A phenylalanine stands near the end of a target helix, its aromatic ring extending a strip of isoleucine and tyrosine side chains. This surface belongs to a phospholipase A2-like domain-containing protein from Bacillales, and a 64-residue minibinder meets it with its second and third helices. All structures and binding effects described here are computed rather than measured.

Target sequence: MTGRKQIPCLFPGYKWCGPGCSGPGAPINEVDDCCRAHDKCWASGRSKCSCDREFLRCLKPKTNRHGEEGTIAAIIYIYMKIQTDFTCSRFRRRRL

Starting binder: QNLKKKLRLKKKLERRLKKFAKKHPIIGAMLSILLIANFDQMMAQGMSEEDAEDFVNIAEKELQ

Folding the sequences together gives this model.
């Protein structure tokens, strides 16, 4: 995890949220579990756009929760929304 | 050339994110780290200047 080409585990206590953050251990909450599912989707060979869209769907209802879980959900959701709107829209626009 | 425009756009985004982070300290700081760390890759994948301008607008809309 040296070289700083990836963002390390940015969120205290979270096990699965971030490119260099892939366990081990059980997720600490439902937001961390969304991150784990995304990590596994990415590793499965499915399209990045599809994995990102599923991640957004998992996170969206959690962004309104009170406390740290809701705040971290919002941070990750907004970042991934920017990534997904850019990445998935780019492919869709190029087709037309 | 495009490299000079890329650096100017990155600095502009950094300034806007810094301003955003003053309004939203925790979310803004973390989002800034994520966006800036990935800026070069997003530009390489075809991000436009308009896309980068929208990042802060998207973030503000989601925090309404």
């Amino acid at each position: 995890m040296t070289g700083r080409k990836q963002i390390p585990c940015l969120f205290p206590g979270y096990k699965w949220c971030g490119p260099g953050c892939s366990g081990p251990g059980a997720p600490i909450n439902e937001v961390d579990d969304c991150c784990r599912a995304h990590d596994k989707c990415w590793a499965s060979g499915r399209s990045k756009c599809s994995c990102d869209r599923e991640f957004l769907r998992c996170l969206k209802p959690k962004t309104n929760r009170h406390g740290e879980e809701g705040t971290i959900a919002a941070i990750i959701y907004i970042y991934m929304k920017i990534q997904t709107d850019f990445t998935c829209s780019r492919f869709r626009r190029r087709r037309l | 050339q495009n490299l000079k425009k890329k650096l100017r756009l990155k600095k502009k985004l950094e300034r806007r994110l810094k301003k955003f982070a003053k309004k939203h300290p925790i979310i803004g700081a973390m989002l800034s780290i994520l966006l800036i760390a990935n800026f070069d890759q997003m530009m390489a994948q075809g991000m436009s200047e308009e896309d980068a301008e929208d990042f802060v607008n998207i973030a503000e809309k989601e925090l309404q």

Each mutant is made from, and compared with, the best design so far, called the incumbent.

## Mutant 1: M42L

With M42L applied, predicted binding is reduced. Binder Met42, in helix 2, rests against target Phe86, whereas the mutant cannot be placed reliably on the target. Shorter, branched leucine may lack the reach of methionine. The starting design remains the incumbent.

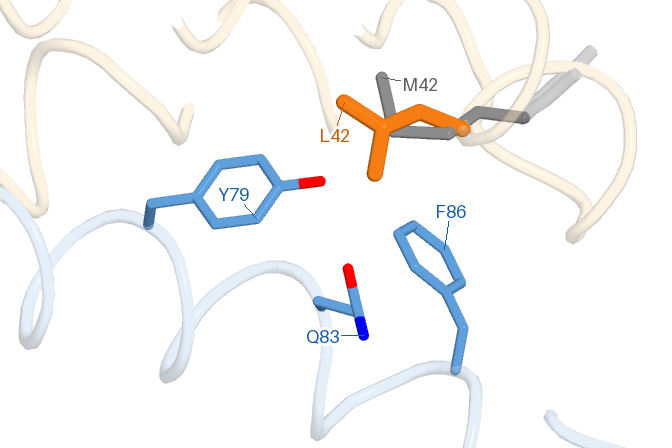
M42L near target Tyr79, Gln83 and Phe86, with the old side chain gray, the new one orange and target residues blue. Each close-up shows one of several predicted models, with close polar atoms joined by dashes; some don't hold up in repeat predictions, and the text doesn't count them.

## Mutant 2: L34P and L35A

L34P and L35A render the binder less potent in the prediction, and both are dropped. In helix 2, Leu34 contacts target Leu10 and Tyr79, and Leu35 contacts target Tyr79 and Ile82. The mutant has no dependable bound structure. Proline can disrupt a helix and alanine removes nonpolar surface, but their effects are not separated here.

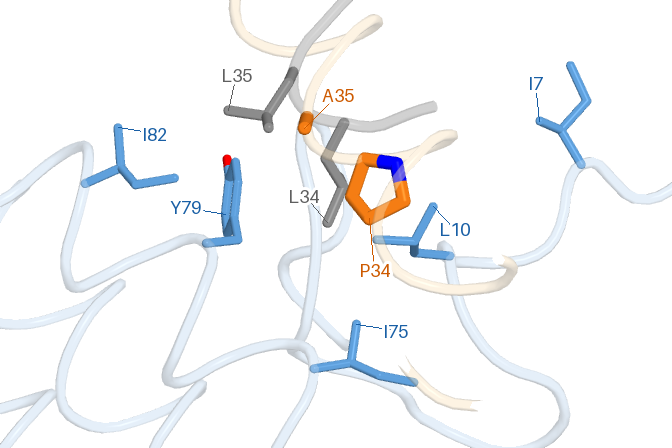
L34P and L35A with target Leu10, Tyr79 and Ile82.

## Mutant 3: F55Q and A59L

Modelling F55Q with A59L indicates impaired binding, so the incumbent stands. In helix 3, Phe55 lies against target Ile82 and Ala59 grazes target Ile78. The mutant's placement is uncertain, and either lost aromatic packing or added bulk could be responsible.

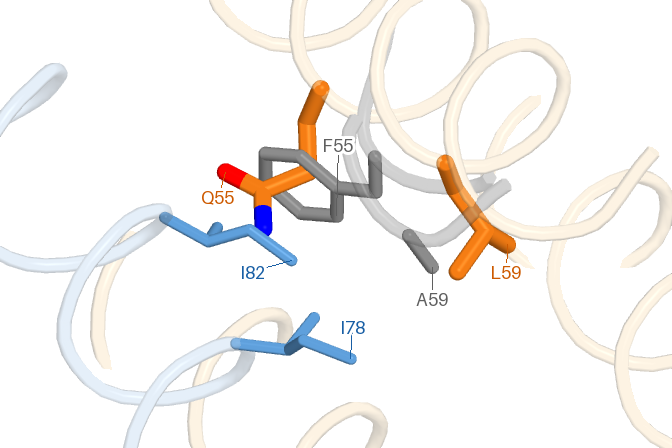
F55Q and A59L, overlaid on the earlier pose, with target Ile78 and Ile82.

## Mutant 4: L35F

With L35F applied, binding is expected to fall sharply, and the replacement is rejected. Binder Leu35 fits against target Tyr79 and Ile82, while phenylalanine yields no convincing complex. Both are hydrophobic, which suggests that the larger, rigid ring is a poor steric fit.

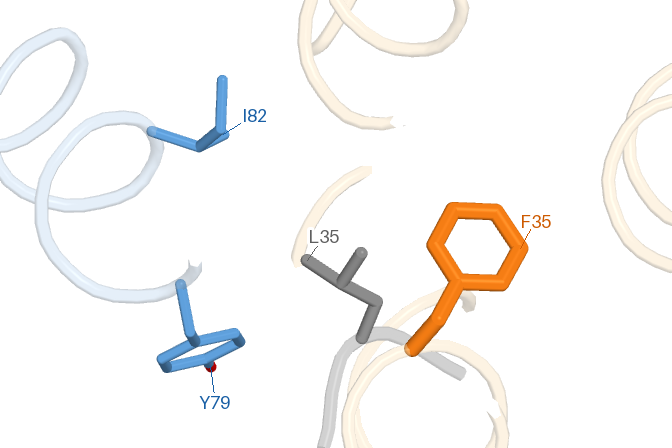
L35F beside target Tyr79 and Ile82.

## Mutant 5: I58Y

I58Y makes the design a more potent predicted binder, and this mutant becomes the incumbent. In helix 3, Ile58 touches target Ile82. Tyrosine instead lies against target Asp85, Phe86 and Ser89 and hydrogen-bonds to Ser89. A ring with a polar tip plausibly suits this partly polar patch, although removing a β-branched residue from the helix may also help.

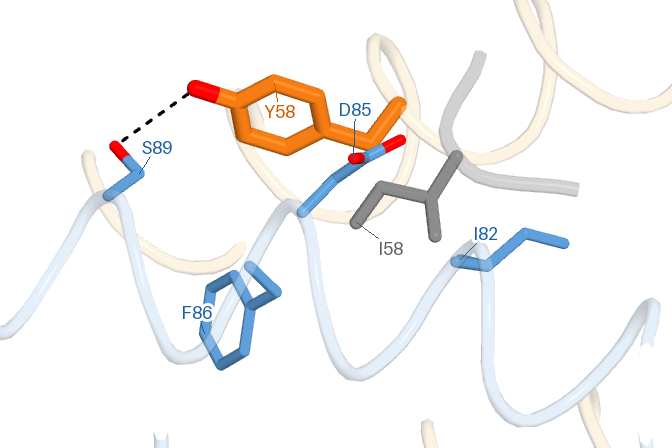
I58Y with target Ile82, Asp85, Phe86 and Ser89, the old binder overlaid on the new pose.

## Mutant 6: E50W

For E50W, the computed result is severely impaired binding, and glutamate stays. Binder Glu50, in helix 3, has no persistent target contact, yet the tryptophan mutant lacks a reliable binding arrangement. The contacts do not explain this loss.

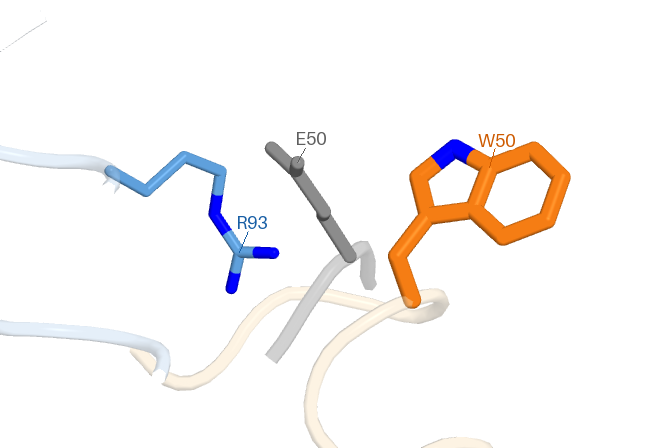
E50W, overlaid on the earlier pose, with target Arg93.

## Mutant 7: Q1N

With Q1N applied, predicted binding is essentially maintained, and the incumbent is unchanged. Neither amide side chain engages the target steadily from the binder's N-terminal loop.

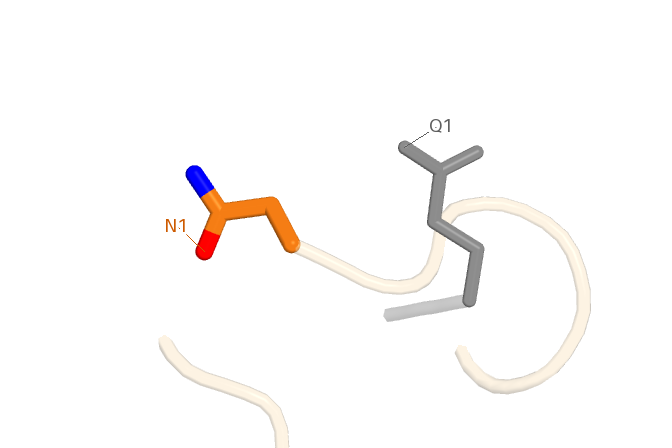
Q1N, the old binder overlaid on the new pose, with no target residue near enough to draw.

## Mutant 8: D51L and Y58A

D51L and Y58A leave the modelled binder about as potent as before, and neither is adopted. In helix 3, Asp51 contacts target Phe86 and forms salt bridges with target Arg90 and Arg93. Leucine touches Phe86 and Arg90 without those bridges. Binder Ala58 loses the hydrogen bond and only brushes target Ile82, Asp85 and Phe86. The replacements may offset each other, or the lost interactions may matter little.

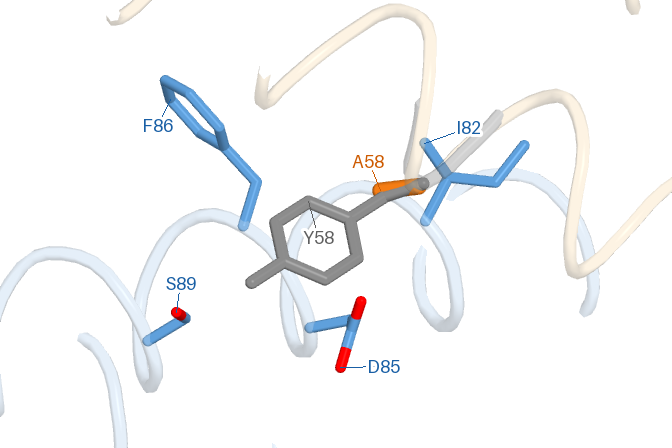
Y58A with target Ile82, Asp85, Phe86 and Ser89.

## Mutant 9: E62Q

Modelling E62Q gives impaired binding, so glutamate is retained. Binder Glu62, in helix 3, lies against target Lys81 and Ile82 and forms a salt bridge with Lys81. Glutamine preserves the packing but not the bridge. Attraction to Lys81 therefore appears to outweigh repulsion from nearby target Asp85.

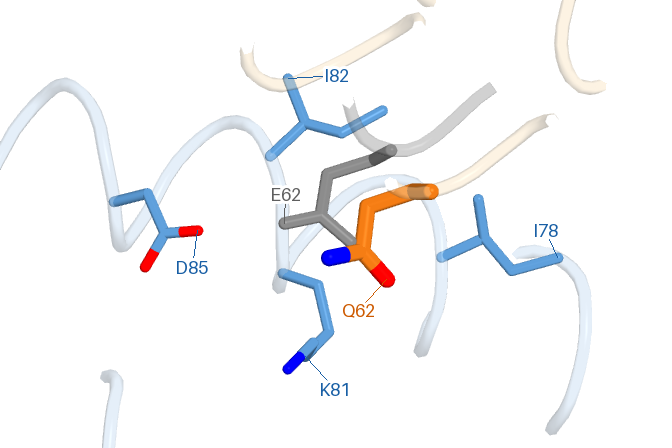
E62Q with target Lys81, Ile82 and Asp85.

## Mutant 10: A59M

With A59M applied, predicted binding is greatly reduced, and the mutant is discarded. In the incumbent, Ala59 sits against target Ile82; with methionine, no trustworthy complex emerges. Space here is probably tight, consistent with the earlier loss when A59L accompanies F55Q.

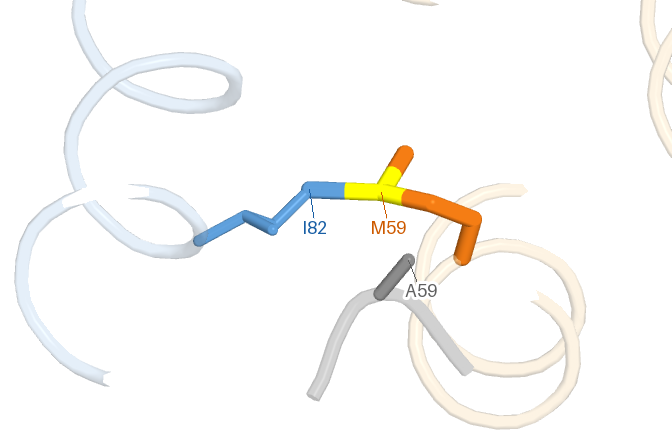
A59M beside target Ile82.

## Mutant 11: Y58N

Y58N renders the binder neither clearly more nor less potent in the prediction, and tyrosine stays. Asparagine only skims target Ile82, Asp85 and Phe86 and lacks the bond to Ser89. Tyrosine's contacts thus seem dispensable, and they do not by themselves explain its advantage over isoleucine.

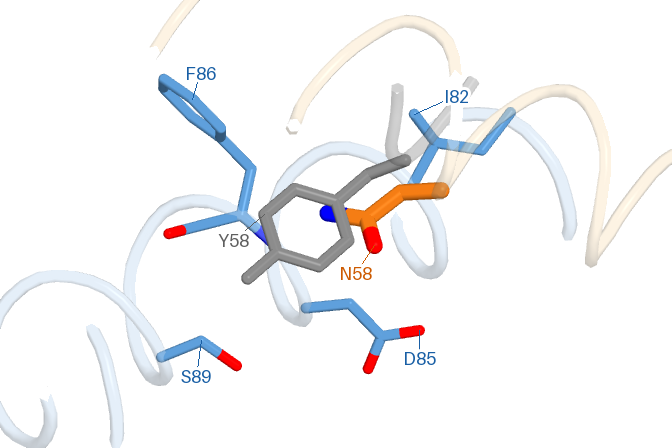
Y58N with target Ile82, Asp85, Phe86 and Ser89.

## Mutant 12: I27E

For I27E, the computed result is improved binding, making this the new incumbent. Early in helix 2, Ile27 contacts target Ile75. Glutamate touches both Ile75 and target Thr71, and binder Ile26 gains contact with Thr71. Its methylene groups may supply packing while the carboxylate stays solvated, letting this end of the helix settle against the target.

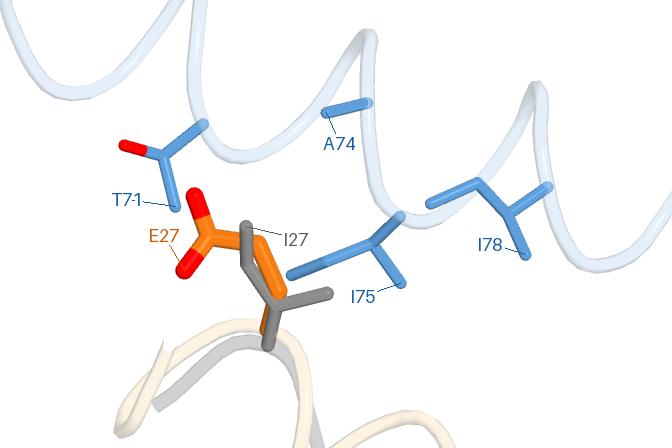
I27E with target Thr71, Ala74, Ile75 and Ile78.

## Mutant 13: Q1N and N38D

With Q1N and N38D applied, predicted binding is enhanced, and both are carried forward. In helix 2, Asn38 hydrogen-bonds to target Gln83. Aspartate keeps that bond while also hydrogen-bonding to and resting against target Tyr79, whose hydroxyl is a good partner for a carboxylate. Binder residue 1 still makes no lasting contact, and Q1N alone is about neutral, so N38D is the likely source of the gain.

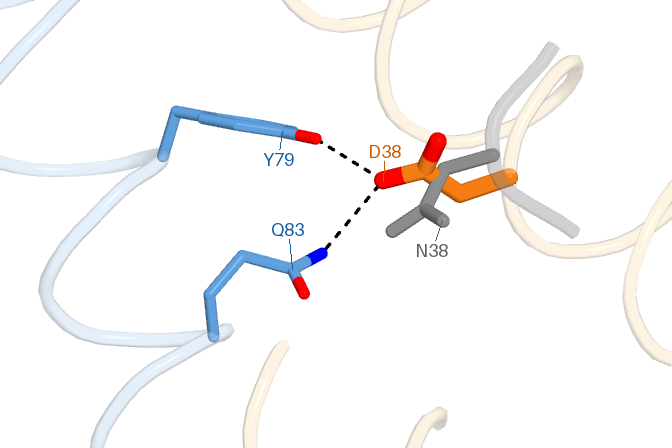
N38D with target Tyr79 and Gln83.

## Mutant 14: D51E

D51E leaves expected potency about the same and is not adopted. Either acidic side chain contacts target Phe86, suggesting that this binder position tolerates an extra methylene without benefiting from it.

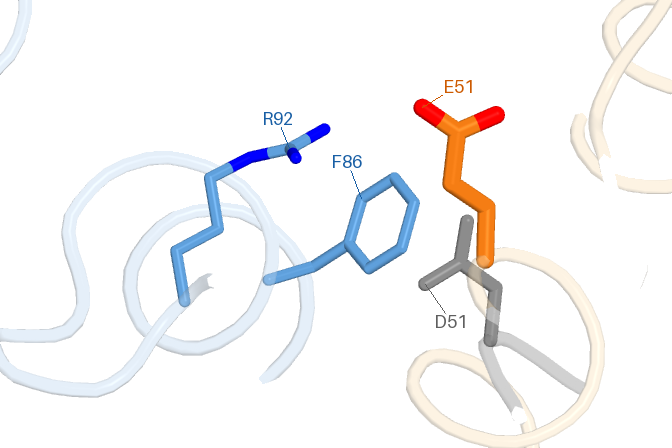
D51E with target Phe86 and Arg92.

## Mutant 15: L31Y and E62Q

Modelling L31Y with E62Q indicates severely impaired binding, and the incumbent holds. Leu31, in helix 2, nestles among target Ile75, Ile78 and Tyr79, while binder Glu62 pairs with target Lys81. The mutant cannot be positioned with confidence. E62Q is already unfavorable alone, and a bulky tyrosine in leucine's place may compound the loss.

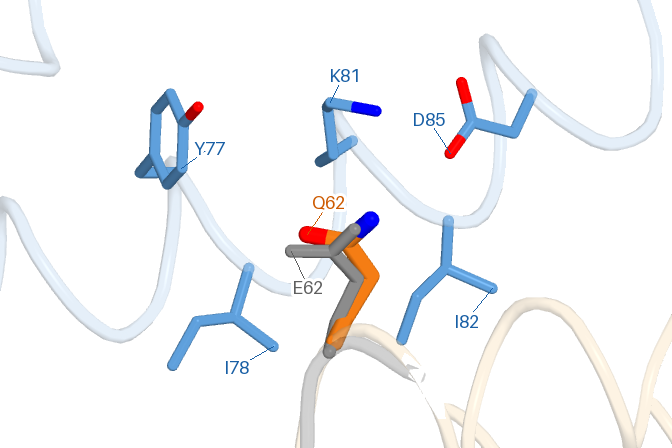
E62Q, overlaid on the earlier pose, with target Lys81, Ile82 and Asp85.

## Mutant 16: Y58K

With Y58K applied, computed binding is reduced, so tyrosine remains. Lysine keeps contact with target Asp85 but loses Phe86 and the hydrogen bond to Ser89. Because asparagine is tolerated with little contact, lost packing is an incomplete explanation; lysine's length or positive charge may be unsuitable.

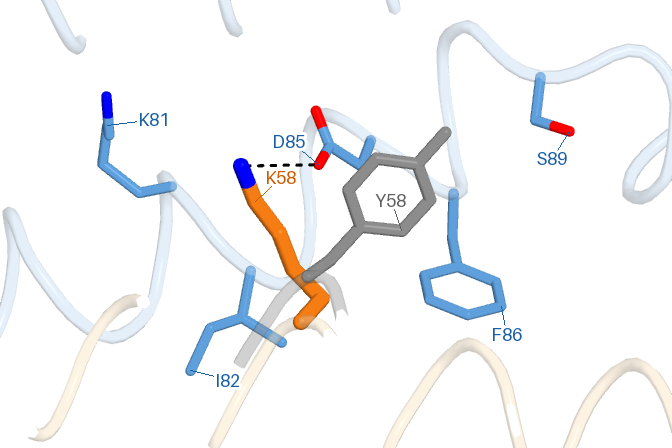
Y58K with target Lys81, Asp85, Phe86 and Ser89.

## Mutant 17: M30L and L35I

M30L and L35I make the design a less potent predicted binder, and neither is kept. In helix 2, residue 30 retains target Ile75 but loses Phe11, while residue 35 retains target Ile82 but loses Tyr79. Each conservative replacement gives up an aromatic partner, so either could contribute.

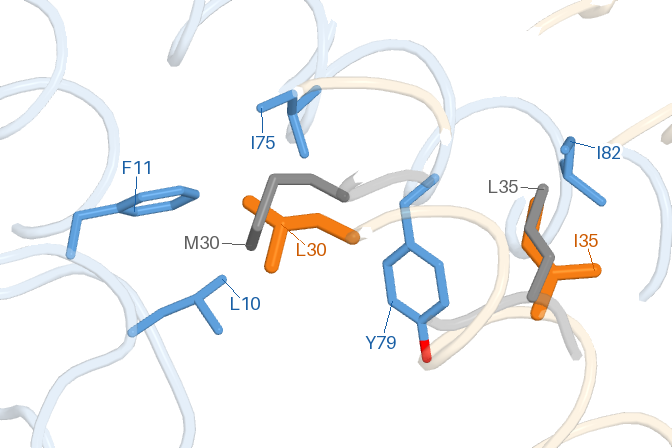
M30L and L35I with target Phe11, Ile75, Tyr79 and Ile82.

## Mutant 18: D38F and E62V

For D38F with E62V, the prediction is greatly impaired binding, and both are rejected. Binder Phe38 touches target Gln83 but cannot make aspartate's hydrogen bonds to Tyr79 and Gln83. Binder Val62 still meets target Lys81 and Ile82, without the salt bridge, and binder Ile26 loses target Thr71. The lost polar interactions probably matter, though their shares are unresolved.

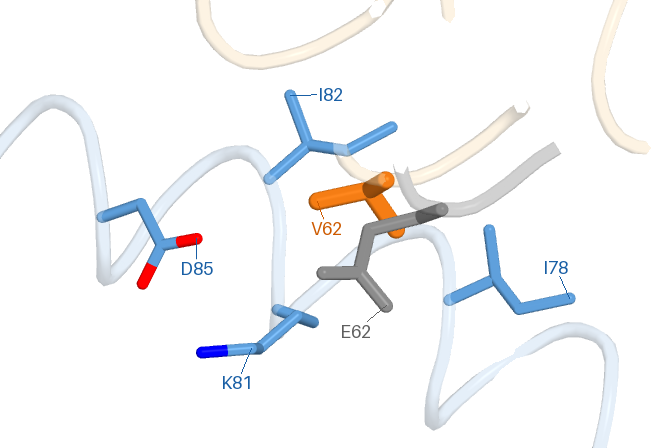
E62V with target Lys81, Ile82 and Asp85.

## Final design

The best design is mutant 13, which carries Q1N, I27E, N38D and I58Y. It is predicted to bind far better than the starting design, with a confidently modelled interface.

Final sequence: NNLKKKLRLKKKLERRLKKFAKKHPIEGAMLSILLIADFDQMMAQGMSEEDAEDFVNYAEKELQ

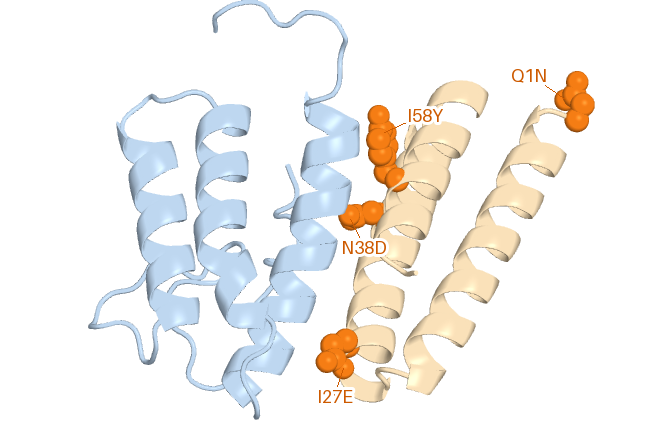
The final complex, with the target pale blue, the binder pale orange and side chains that differ from the start as orange spheres.

## What the target wants

The predictions favor a closely fitted hydrophobic face along target Ile75, Ile78, Tyr79, Ile82 and Phe86. Binder Met30, Leu31, Leu34, Leu35, Met42, Phe55 and Ala59 supply it. Single replacements support leucine at 35, methionine at 42 and a small residue at 59; evidence for the others comes from paired replacements.

Around this face, the predictions favor acidic binder residues: Glu27 beside target Thr71 and Ile75, Asp38 bonded to target Tyr79 and Gln83, and Glu62 paired with target Lys81. Binder position 51 is more tolerant, and position 58 accepts tyrosine or asparagine, with isoleucine and lysine faring worse.

The computed results argue against extra bulk in the core, proline within helix 2, neutralizing Glu62, and tryptophan at position 50, even though Glu50 makes no steady contact with the target.